The binder covers a patch of calpastatin where helices meet loops, with aromatic and aliphatic side chains set among polar and charged ones. Every structure and outcome here is computed, so better and worse refer to predictions rather than measured affinity.

Target: MSDRHDLQRFVSAQETVWQQVIAELRSGHKRTHWMWFVFPQLQGLGHSAMARRYAISGLDEATAYLEHELLGSRLKTCCEIVNSLEGASVAQVFGHPDDLKFHSSMTLFAHVAGEQSPYQAALIKYFNGQEDAQTLRLLKQ

Starting binder: MIELDKEDKKDLEEMEENFKSLGQSVIILFQVPRKEENAEELLKSGLEEISESLTEEQKKYFDKFKNRINKRIDQ

This is the structural model for those sequences.
């Protein structure tokens, strides 16, 4: 199976901004606009053309994303950087509404990767272990 | 996809100078959707989302740029 979900859209989007994303996350403060394609969320949460283009269609695509050699490792790296930050809330790191996008993204990928994943660790650290209710509702549809 | 002209580049420099990282966010929007089939729709969408994230002072300046770009796209 080559790329039935068009995961290449994420690879292409990240290509020119990856070092900037890493630098901003390590600094503890997101400063530029890349959330759509770095911490993607389940479709149905965002309604803009950007949000729809980079929305994850369901658990099959989320699984393929994590199994993708580049995208899976990049998401893990970004999440681990965020989990390593001290003294900052998710709102301080991402601002609004990107803090909500982080919550929904980590909920989605924790569902796929399980309780020992960095995505579950992010939910524990930043959201008191609570999953994003909007994401859970859409997953039940 | 439309290109940044000299006036646009001047505006981006002023945005970056006066409003931390805003010029850089715009540059990302011209780079990322450039390869997409619906690149101009994505560009309009991204500019709108940036505007929604801004303070009223930032919006006053940014929306002039956004509207000029949107008008150029709609031509």
């Amino acid at each position: 199976m080559s790329d039935r979900h068009d995961l290449q859209r994420f690879v292409s989007a990240q290509e020119t901004v990856w070092q900037q994303v890493i630098a901003e996350l390590r600094s503890g403060h997101k400063r530029t606009h890349w959330m759509w394609f770095v911490f993607p969320q389940l479709q149905g949460l965002g309604h803009s053309a950007m949000a729809r283009r980079y929305a994850i269609s369901g658990l099959d695509e989320a699984t393929a994303y994590l199994e993708h050699e580049l995208l899976g490792s990049r998401l893990k790296t970004c999440c681990e950087i965020v989990n390593s930050l001290e003294g900052a809330s998710v709102a301080q790191v991402f601002g609004h509404p990107d803090d909500l996008k982080f919550h929904s993204s980590m909920t989605l990928f924790a569902h796929v990767a399980g309780e020992q994943s960095p995505y579950q660790a992010a939910l524990i650290k930043y959201f008191n272990g609570q999953e994003d209710a909007q994401t859970l509702r859409l997953l039940k549809q | 996809m439309i290109e940044l002209d000299k006036e646009d580049k001047k505006d981006l420099e002023e945005m970056e100078e006066n409003f931390k990282s805003l010029g850089q966010s715009v540059i990302i929007l011209f780079q990322v959707p450039r390869k997409e089939e619906n690149a101009e729709e994505l560009l309009k969408s991204g500019l709108e989302e940036i505007s929604e994230s801004l303070t009223e002072e930032q919006k006053k300046y940014f929306d002039k740029f956004k509207n000029r770009i949107n008008k150029r796209i709609d031509q």

The starting binder, a 75-residue miniprotein, meets this patch mainly through its second and third helices. All substitutions are in the binder, and each variant is compared with the working design, the best one so far.

## Positions 24, 35 and 36

Q: What do Q24D, K35R and E36R do together?

A: They are predicted to impair binding severely, leaving no reliable pose. Originally, Gln24 rests against target Thr32, while Lys35 and Glu36 form salt bridges with target Glu15 and Arg53. Arg36 could repel Arg53, though its effect is not isolated.

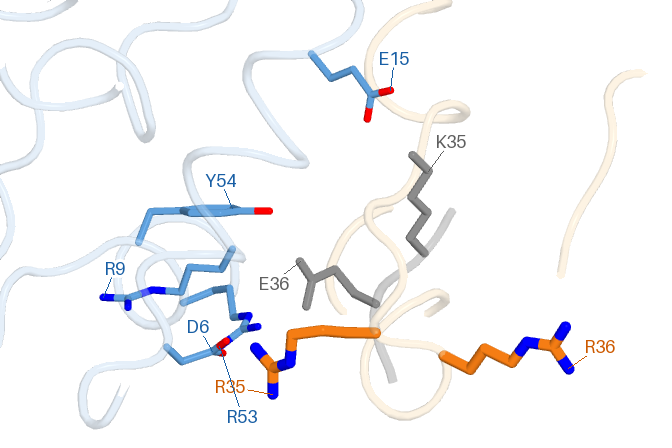
E36R and K35R overlaid on the earlier pose near target Glu15 and Arg53, with old side chains gray, new ones orange and target residues blue. Dashes in these pictures mark polar contacts in a single prediction; the text counts only contacts that most of the models share.

## Position 28

Q: How does I28S, in helix 2, fare?

A: It is inferior by the score. Ile28 packs against target Val17, whereas serine only grazes Val17 and Gln20. A small polar side chain probably covers this hydrophobic spot poorly.

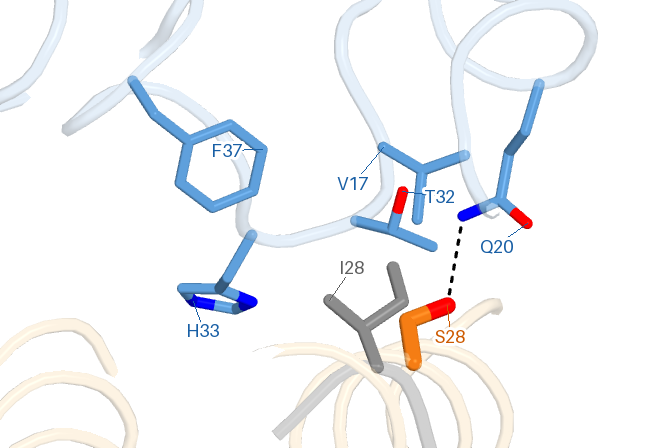
I28S with target Val17 and Gln20.

## Position 25

Q: What about S25N, in the same helix?

A: The predicted loss is large. Ser25 hydrogen-bonds to the backbone and side chain of target His33. Asparagine touches target Thr32 and keeps the backbone bond but loses the side-chain one, and binder Ser45 loses its bond to target Ser48. Serine's short hydroxyl seems better matched to this pose.

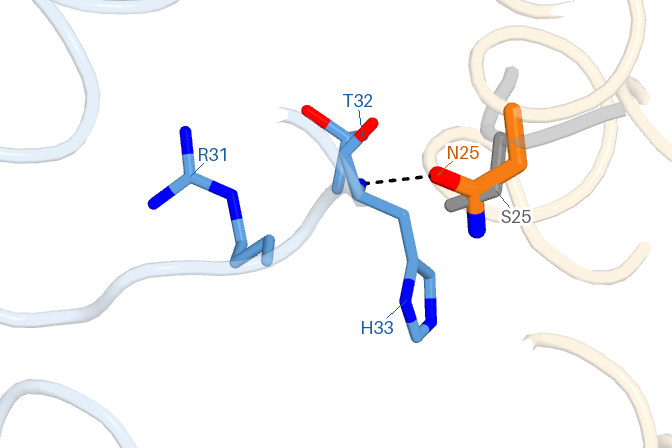
S25N with target Thr32 and His33.

## Positions 21, 24 and 49

Q: What follows from S21I, Q24N and E49H?

A: The variant is predicted to bind far worse, and its placement is uncertain. Ser21 and Gln24 had touched target Arg31 and Thr32. Glu49 had hydrogen-bonded to target Trp36 and Ser48 and paired with target Lys101, a charge pairing histidine cannot replace. Any of the substitutions could contribute.

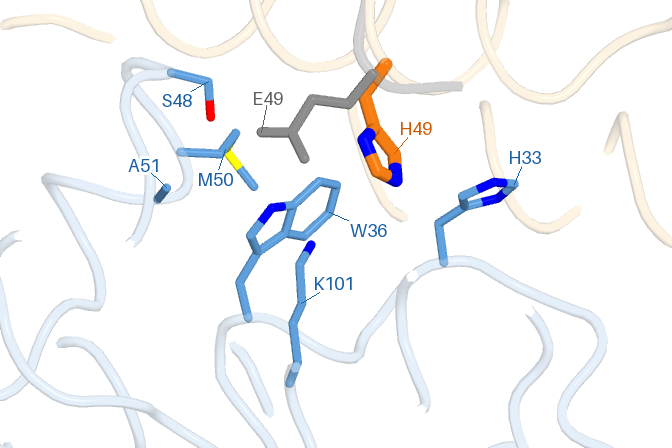
E49H with target Trp36, Ser48 and Lys101.

## Positions 28, 36 and 42

Q: How do I28V, E36D and L42I compare?

A: They are far inferior by the score, with no dependable pose. Each looks conservative, but valine and aspartate shorten the reach toward target Val17 and Arg53, and isoleucine reshapes the side chain lying against target Ala49, Met50 and Arg53. Small mismatches may add up.

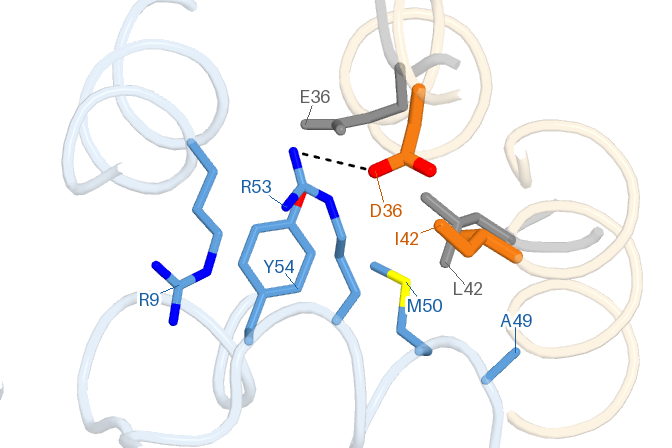
L42I and E36D overlaid near target Ala49, Met50 and Arg53.

## Position 31

Q: What does Q31N do alone?

A: Predicted binding is essentially unchanged. Either amide only brushes target Thr16, so length seems to matter little here. The starting binder remains the working design.

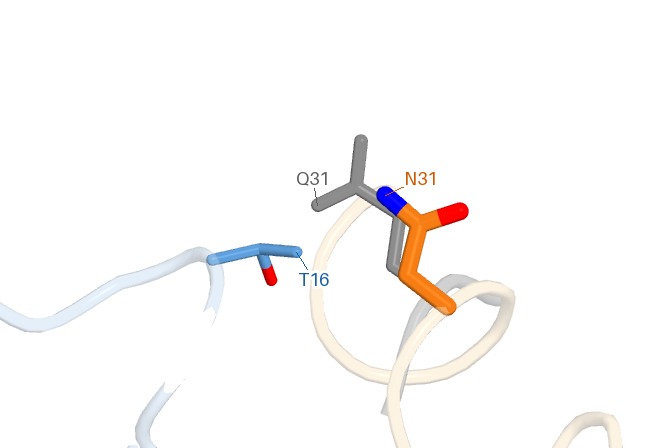
Q31N with target Thr16.

## Positions 31, 48 and 49

Q: And Q31N combined with E48Q and E49D?

A: This is a predicted gain, and all three substitutions enter the working design. Asn31 still skims target Thr16, and position 48 has no steady contact before or after. Asp49 keeps the hydrogen bonds to target Trp36 and Ser48 but gives up the salt bridge with target Lys101. Binder Leu29 shifts from target Trp36 to Met50. The shorter acid may seat helix 3 better, but no substitution can claim sole credit.

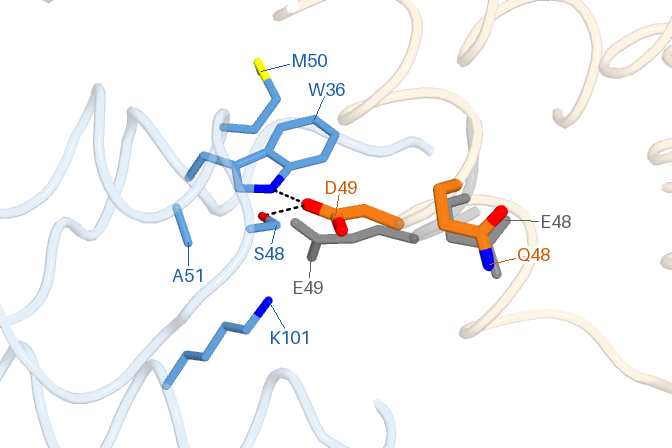
E49D and E48Q with target Trp36, Ser48 and Lys101.

## Positions 6, 31 and 49

Q: What happens with K6E, N31Q and D49E?

A: The variant is predicted to bind worse. Position 6 makes no steady contact, and Gln31 remains marginal. Glu49 regains target Lys101, but binder Leu29 returns from target Met50 to Trp36, and binder Gln24 loses a hydrogen bond to target Gln20. This suggests that aspartate fits better even without the salt bridge, although the other substitutions cloud the comparison.

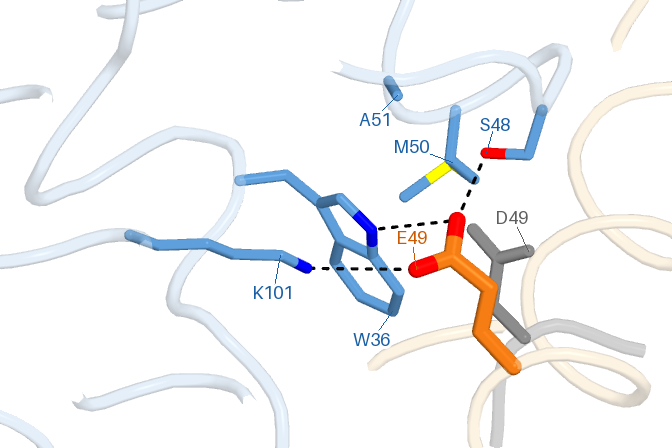
D49E with target Trp36, Ser48 and Lys101.

## Position 49

Q: How does D49V fare?

A: It brings a large predicted loss and no credible pose. Valine's side chain cannot make aspartate's hydrogen bonds to target Trp36 and Ser48. Because this substitution stands alone, it is good evidence that the site favors a polar partner.

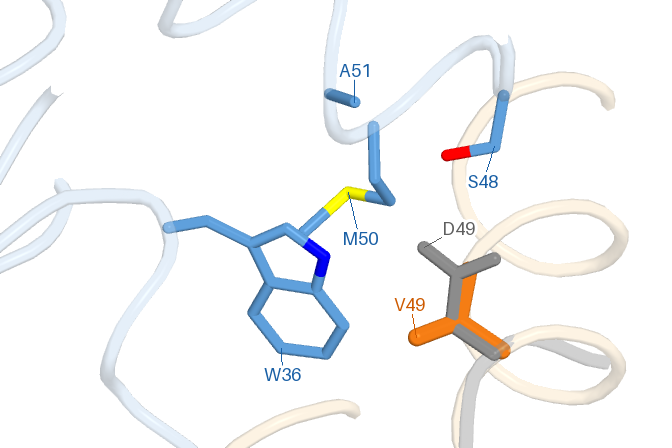
D49V overlaid on the earlier pose near target Trp36 and Ser48.

## Positions 32, 45 and 66

Q: What is the effect of V32M, S45D and K66I?

A: Together they are predicted to impair binding greatly. Met32 keeps valine's contact with target Phe37 but trades Ala13 for Met50 and Tyr54. Ser45 had hydrogen-bonded to the backbone of target Ala49 and Met50; aspartate holds only Ala49. Position 66 stays out of contact. Binder Leu29 loses target Met50 and Asp49 loses its bond to target Ser48, so the larger side chains may unsettle their neighbors.

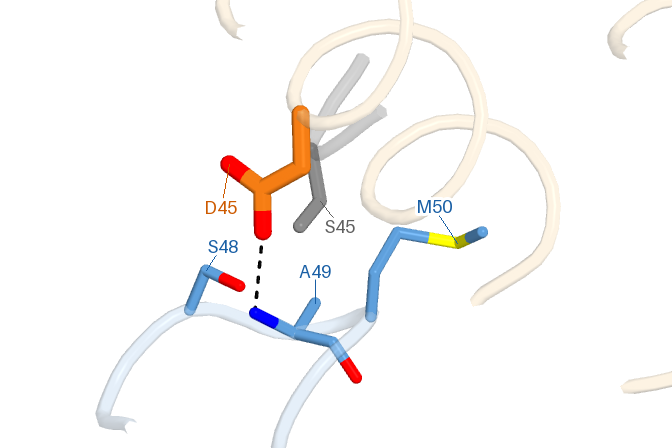
S45D with target Ser48, Ala49 and Met50.

## Positions 20, 36 and 49

Q: What about K20L, E36Y and D49N?

A: By the score they are far inferior, and the pose is unresolved. Lys20 had no steady contact. Tyrosine removes the charge facing target Arg53, and asparagine removes the one beside target Trp36 and Ser48. Either could matter.

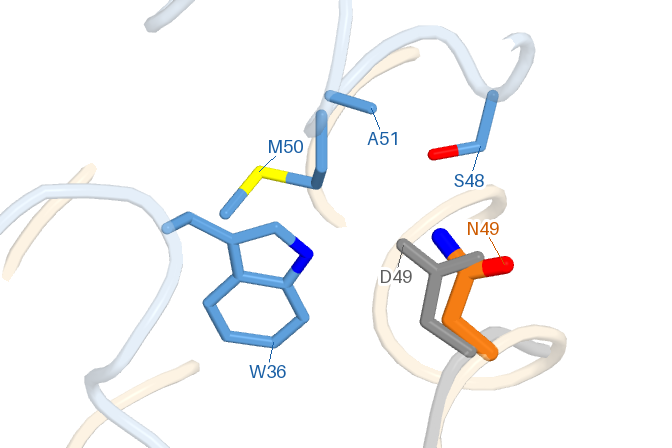
D49N overlaid on the earlier pose near target Trp36 and Ser48.

## Positions 28, 49 and 50

Q: How do I28V, D49L and I50L turn out?

A: Predicted binding falls sharply, with no trustworthy placement. Ile28 had touched target Val17 and Thr32, and Ile50 had touched target His33. Leu49, like valine, lacks the side-chain hydrogen bonds to target Trp36 and Ser48, which might suffice to explain the result.

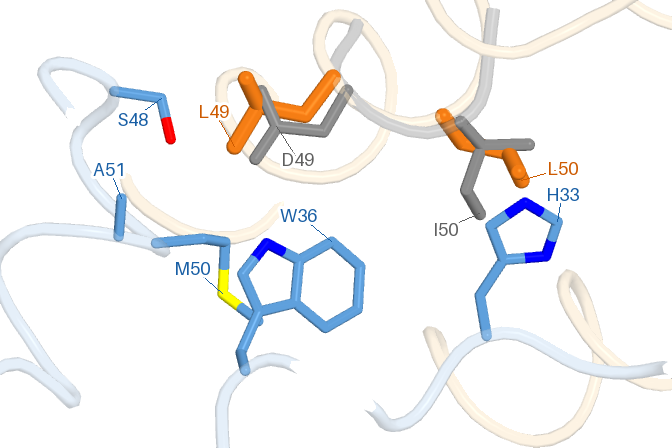
D49L and I50L overlaid on the earlier pose near target His33, Trp36 and Ser48.

## Positions 21, 25 and 41

Q: What comes of S21N, S25N and E41K?

A: The result is a large predicted loss. Asn21 adds target Thr32 to its Arg31 contact, and binder Pro33 reaches target Ala13. However, Asn25 again loses the bond to target His33's side chain, while Lys41, still against target Ala49, brings positive charge near Arg52. S25N was already costly alone, so any repulsion is hard to weigh.

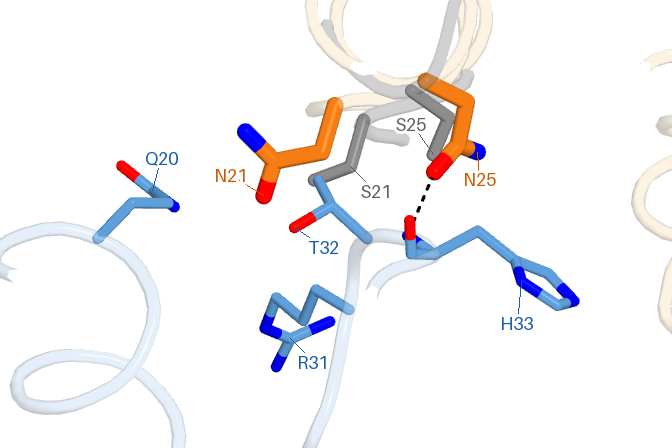
S25N and S21N with target Arg31, Thr32 and His33.

## Positions 25, 42 and 50

Q: What do S25D, L42M and I50F produce?

A: The variant is about level by the score and is not kept. Its pose differs, though. Positions 25 and 50 leave target His33: Asp25 hydrogen-bonds to the backbone of target His96, and Phe50 lies against target His96 and Pro97. Met42 keeps target Met50 but exchanges Ala49 and Arg53 for His33 and Trp36. The tie therefore says little about these residues in the original pose.

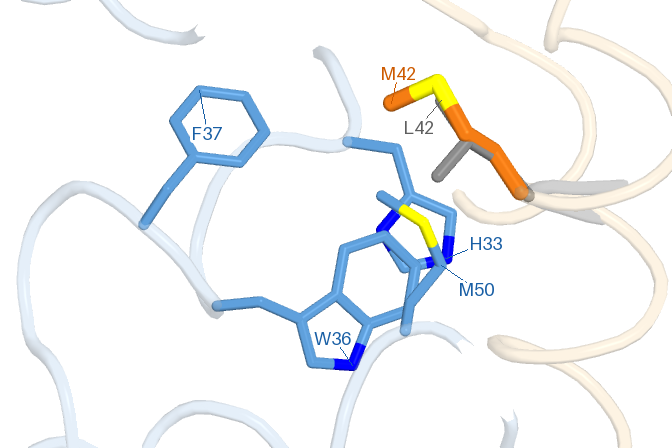
L42M with target His33, Trp36 and Met50, the old binder overlaid on the new pose.

## Positions 24, 41 and 42

Q: How does the design respond to Q24K, E41F and L42I?

A: It is predicted to bind much worse and finds no convincing pose. Gln24 had hydrogen-bonded to target Gln20, while Glu41 and Leu42 had rested on target Ala49. L42I has now appeared twice in heavy predicted losses, perhaps because its branching fits poorly, but never alone.

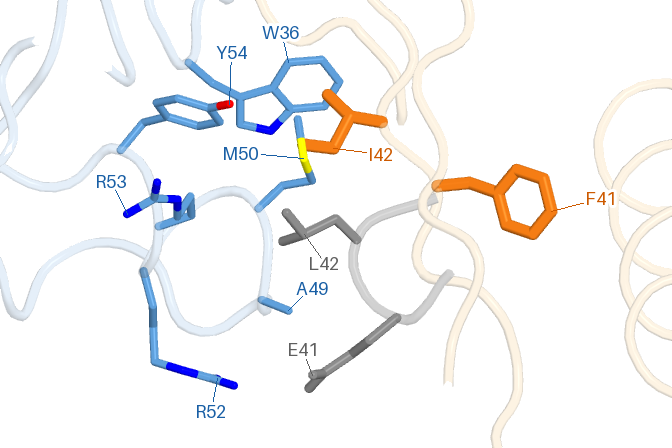
L42I and E41F overlaid on the earlier pose near target Ala49, Met50 and Arg53.

## Positions 20, 28 and 36

Q: What about K20E, I28T and E36Y?

A: They are predicted to impair binding markedly. Position 20 still has no steady partner. Thr28 keeps target Val17 but loses Thr32, and Tyr36 replaces the salt bridge to target Arg53 with a hydrogen bond and packing. Binder Leu29 also loses target Met50. Reduced hydrophobic coverage and lost charge pairing are both plausible causes.

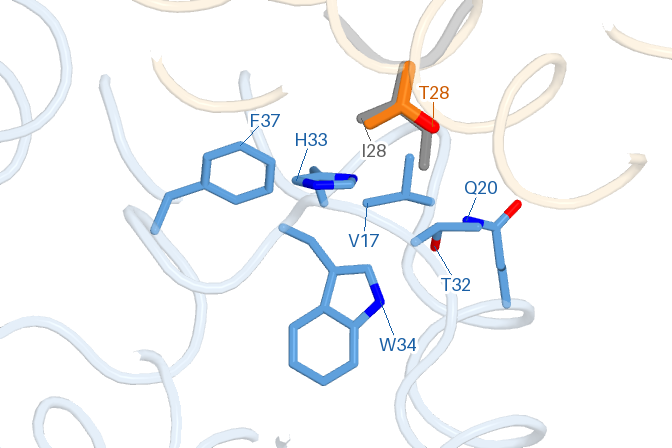
I28T with target Val17 and Thr32.

## Position 23

Q: What does G23A do in helix 2?

A: Predicted binding holds about steady, so Gly23 stays. Alanine generally favors helices, but neither residue steadily touches the target. Binder Gln24 loses its bond to target Gln20 at no evident cost.

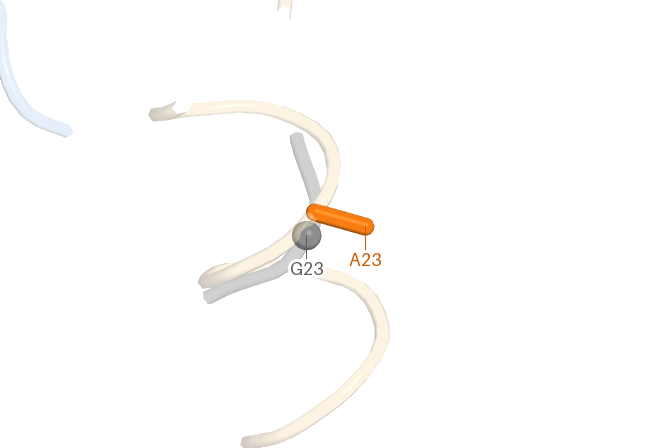
G23A, with no target residue close enough to draw.

## Position 33

Q: How does P33V, in helix 2, fare?

A: It is predicted to improve binding and joins the working design. Proline has no steady target contact, and valine only brushes target Met50, which hardly explains the gain. Replacing proline restores a backbone NH and may let the helix settle better.

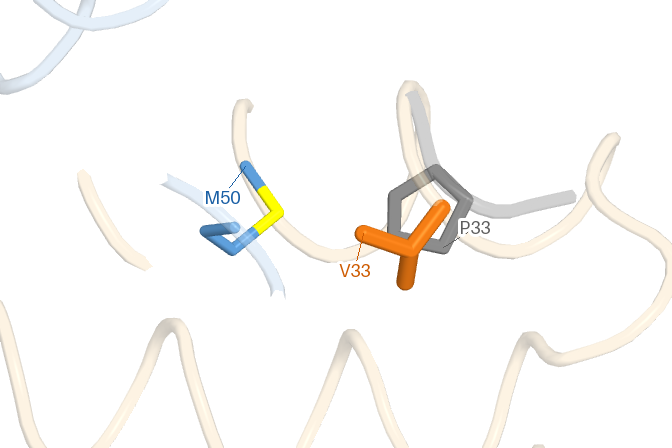
P33V with target Met50.

## Position 41

Q: What does E41I do in helix 3?

A: The score shows no real change, and Glu41 is retained. Isoleucine makes lighter contact with target Ala49. Meanwhile, binder Ser21 gains a hydrogen bond to target Arg31's backbone, and Glu36 gains one to target Tyr54. Either these changes offset each other or the acid at 41 contributes little.

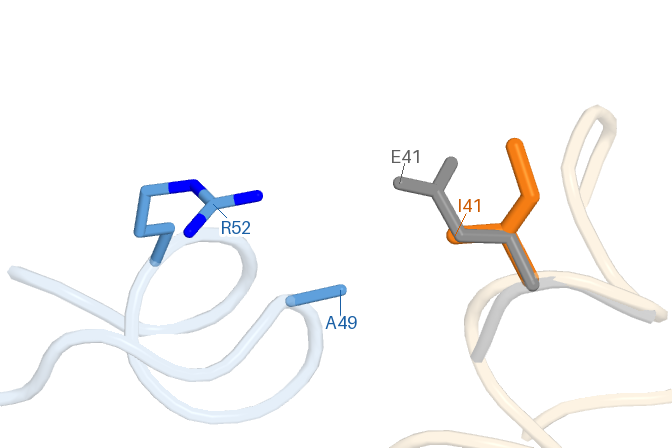
E41I with target Ala49 and Arg52.

## What the target favors

The best design carries Q31N, P33V, E48Q and E49D. It is predicted to bind far better than the start, with a confidently modelled interface.

Final binder: MIELDKEDKKDLEEMEENFKSLGQSVIILFNVVRKEENAEELLKSGLQDISESLTEEQKKYFDKFKNRINKRIDQ

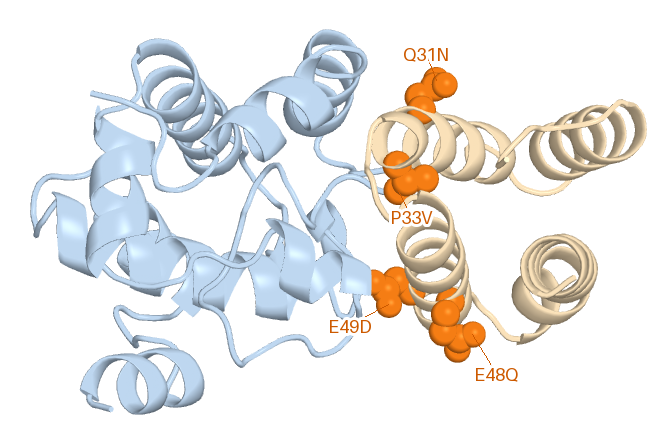
The whole final complex, with the target pale blue, the binder pale orange and side chains that differ from the start as orange spheres.

The predictions favor short polar side chains at key hydrogen-bonding sites: Ser25 against target His33, and Asp49 against target Trp36 and Ser48. They also favor a substantial hydrophobic residue at 28, over target Val17, and valine rather than proline at 33.

Other contacts look worth preserving, on less direct evidence. Binder Leu29, Val32 and Leu42 cover the target's hydrophobic patch around Trp36, Phe37 and Met50. Binder Ser45 bonds to the target backbone at Ala49 and Met50, while Ile50 and Ser53 meet target His33. Binder Lys35 and Glu36 complement target Glu15 and Arg53.

Positions 23, 31 and 41 tolerate the single substitutions tried. The predictions argue most clearly against asparagine at 25, serine at 28 and a hydrophobic side chain at 49, and more tentatively against enlarging Ser45 or removing the negative charge at 36.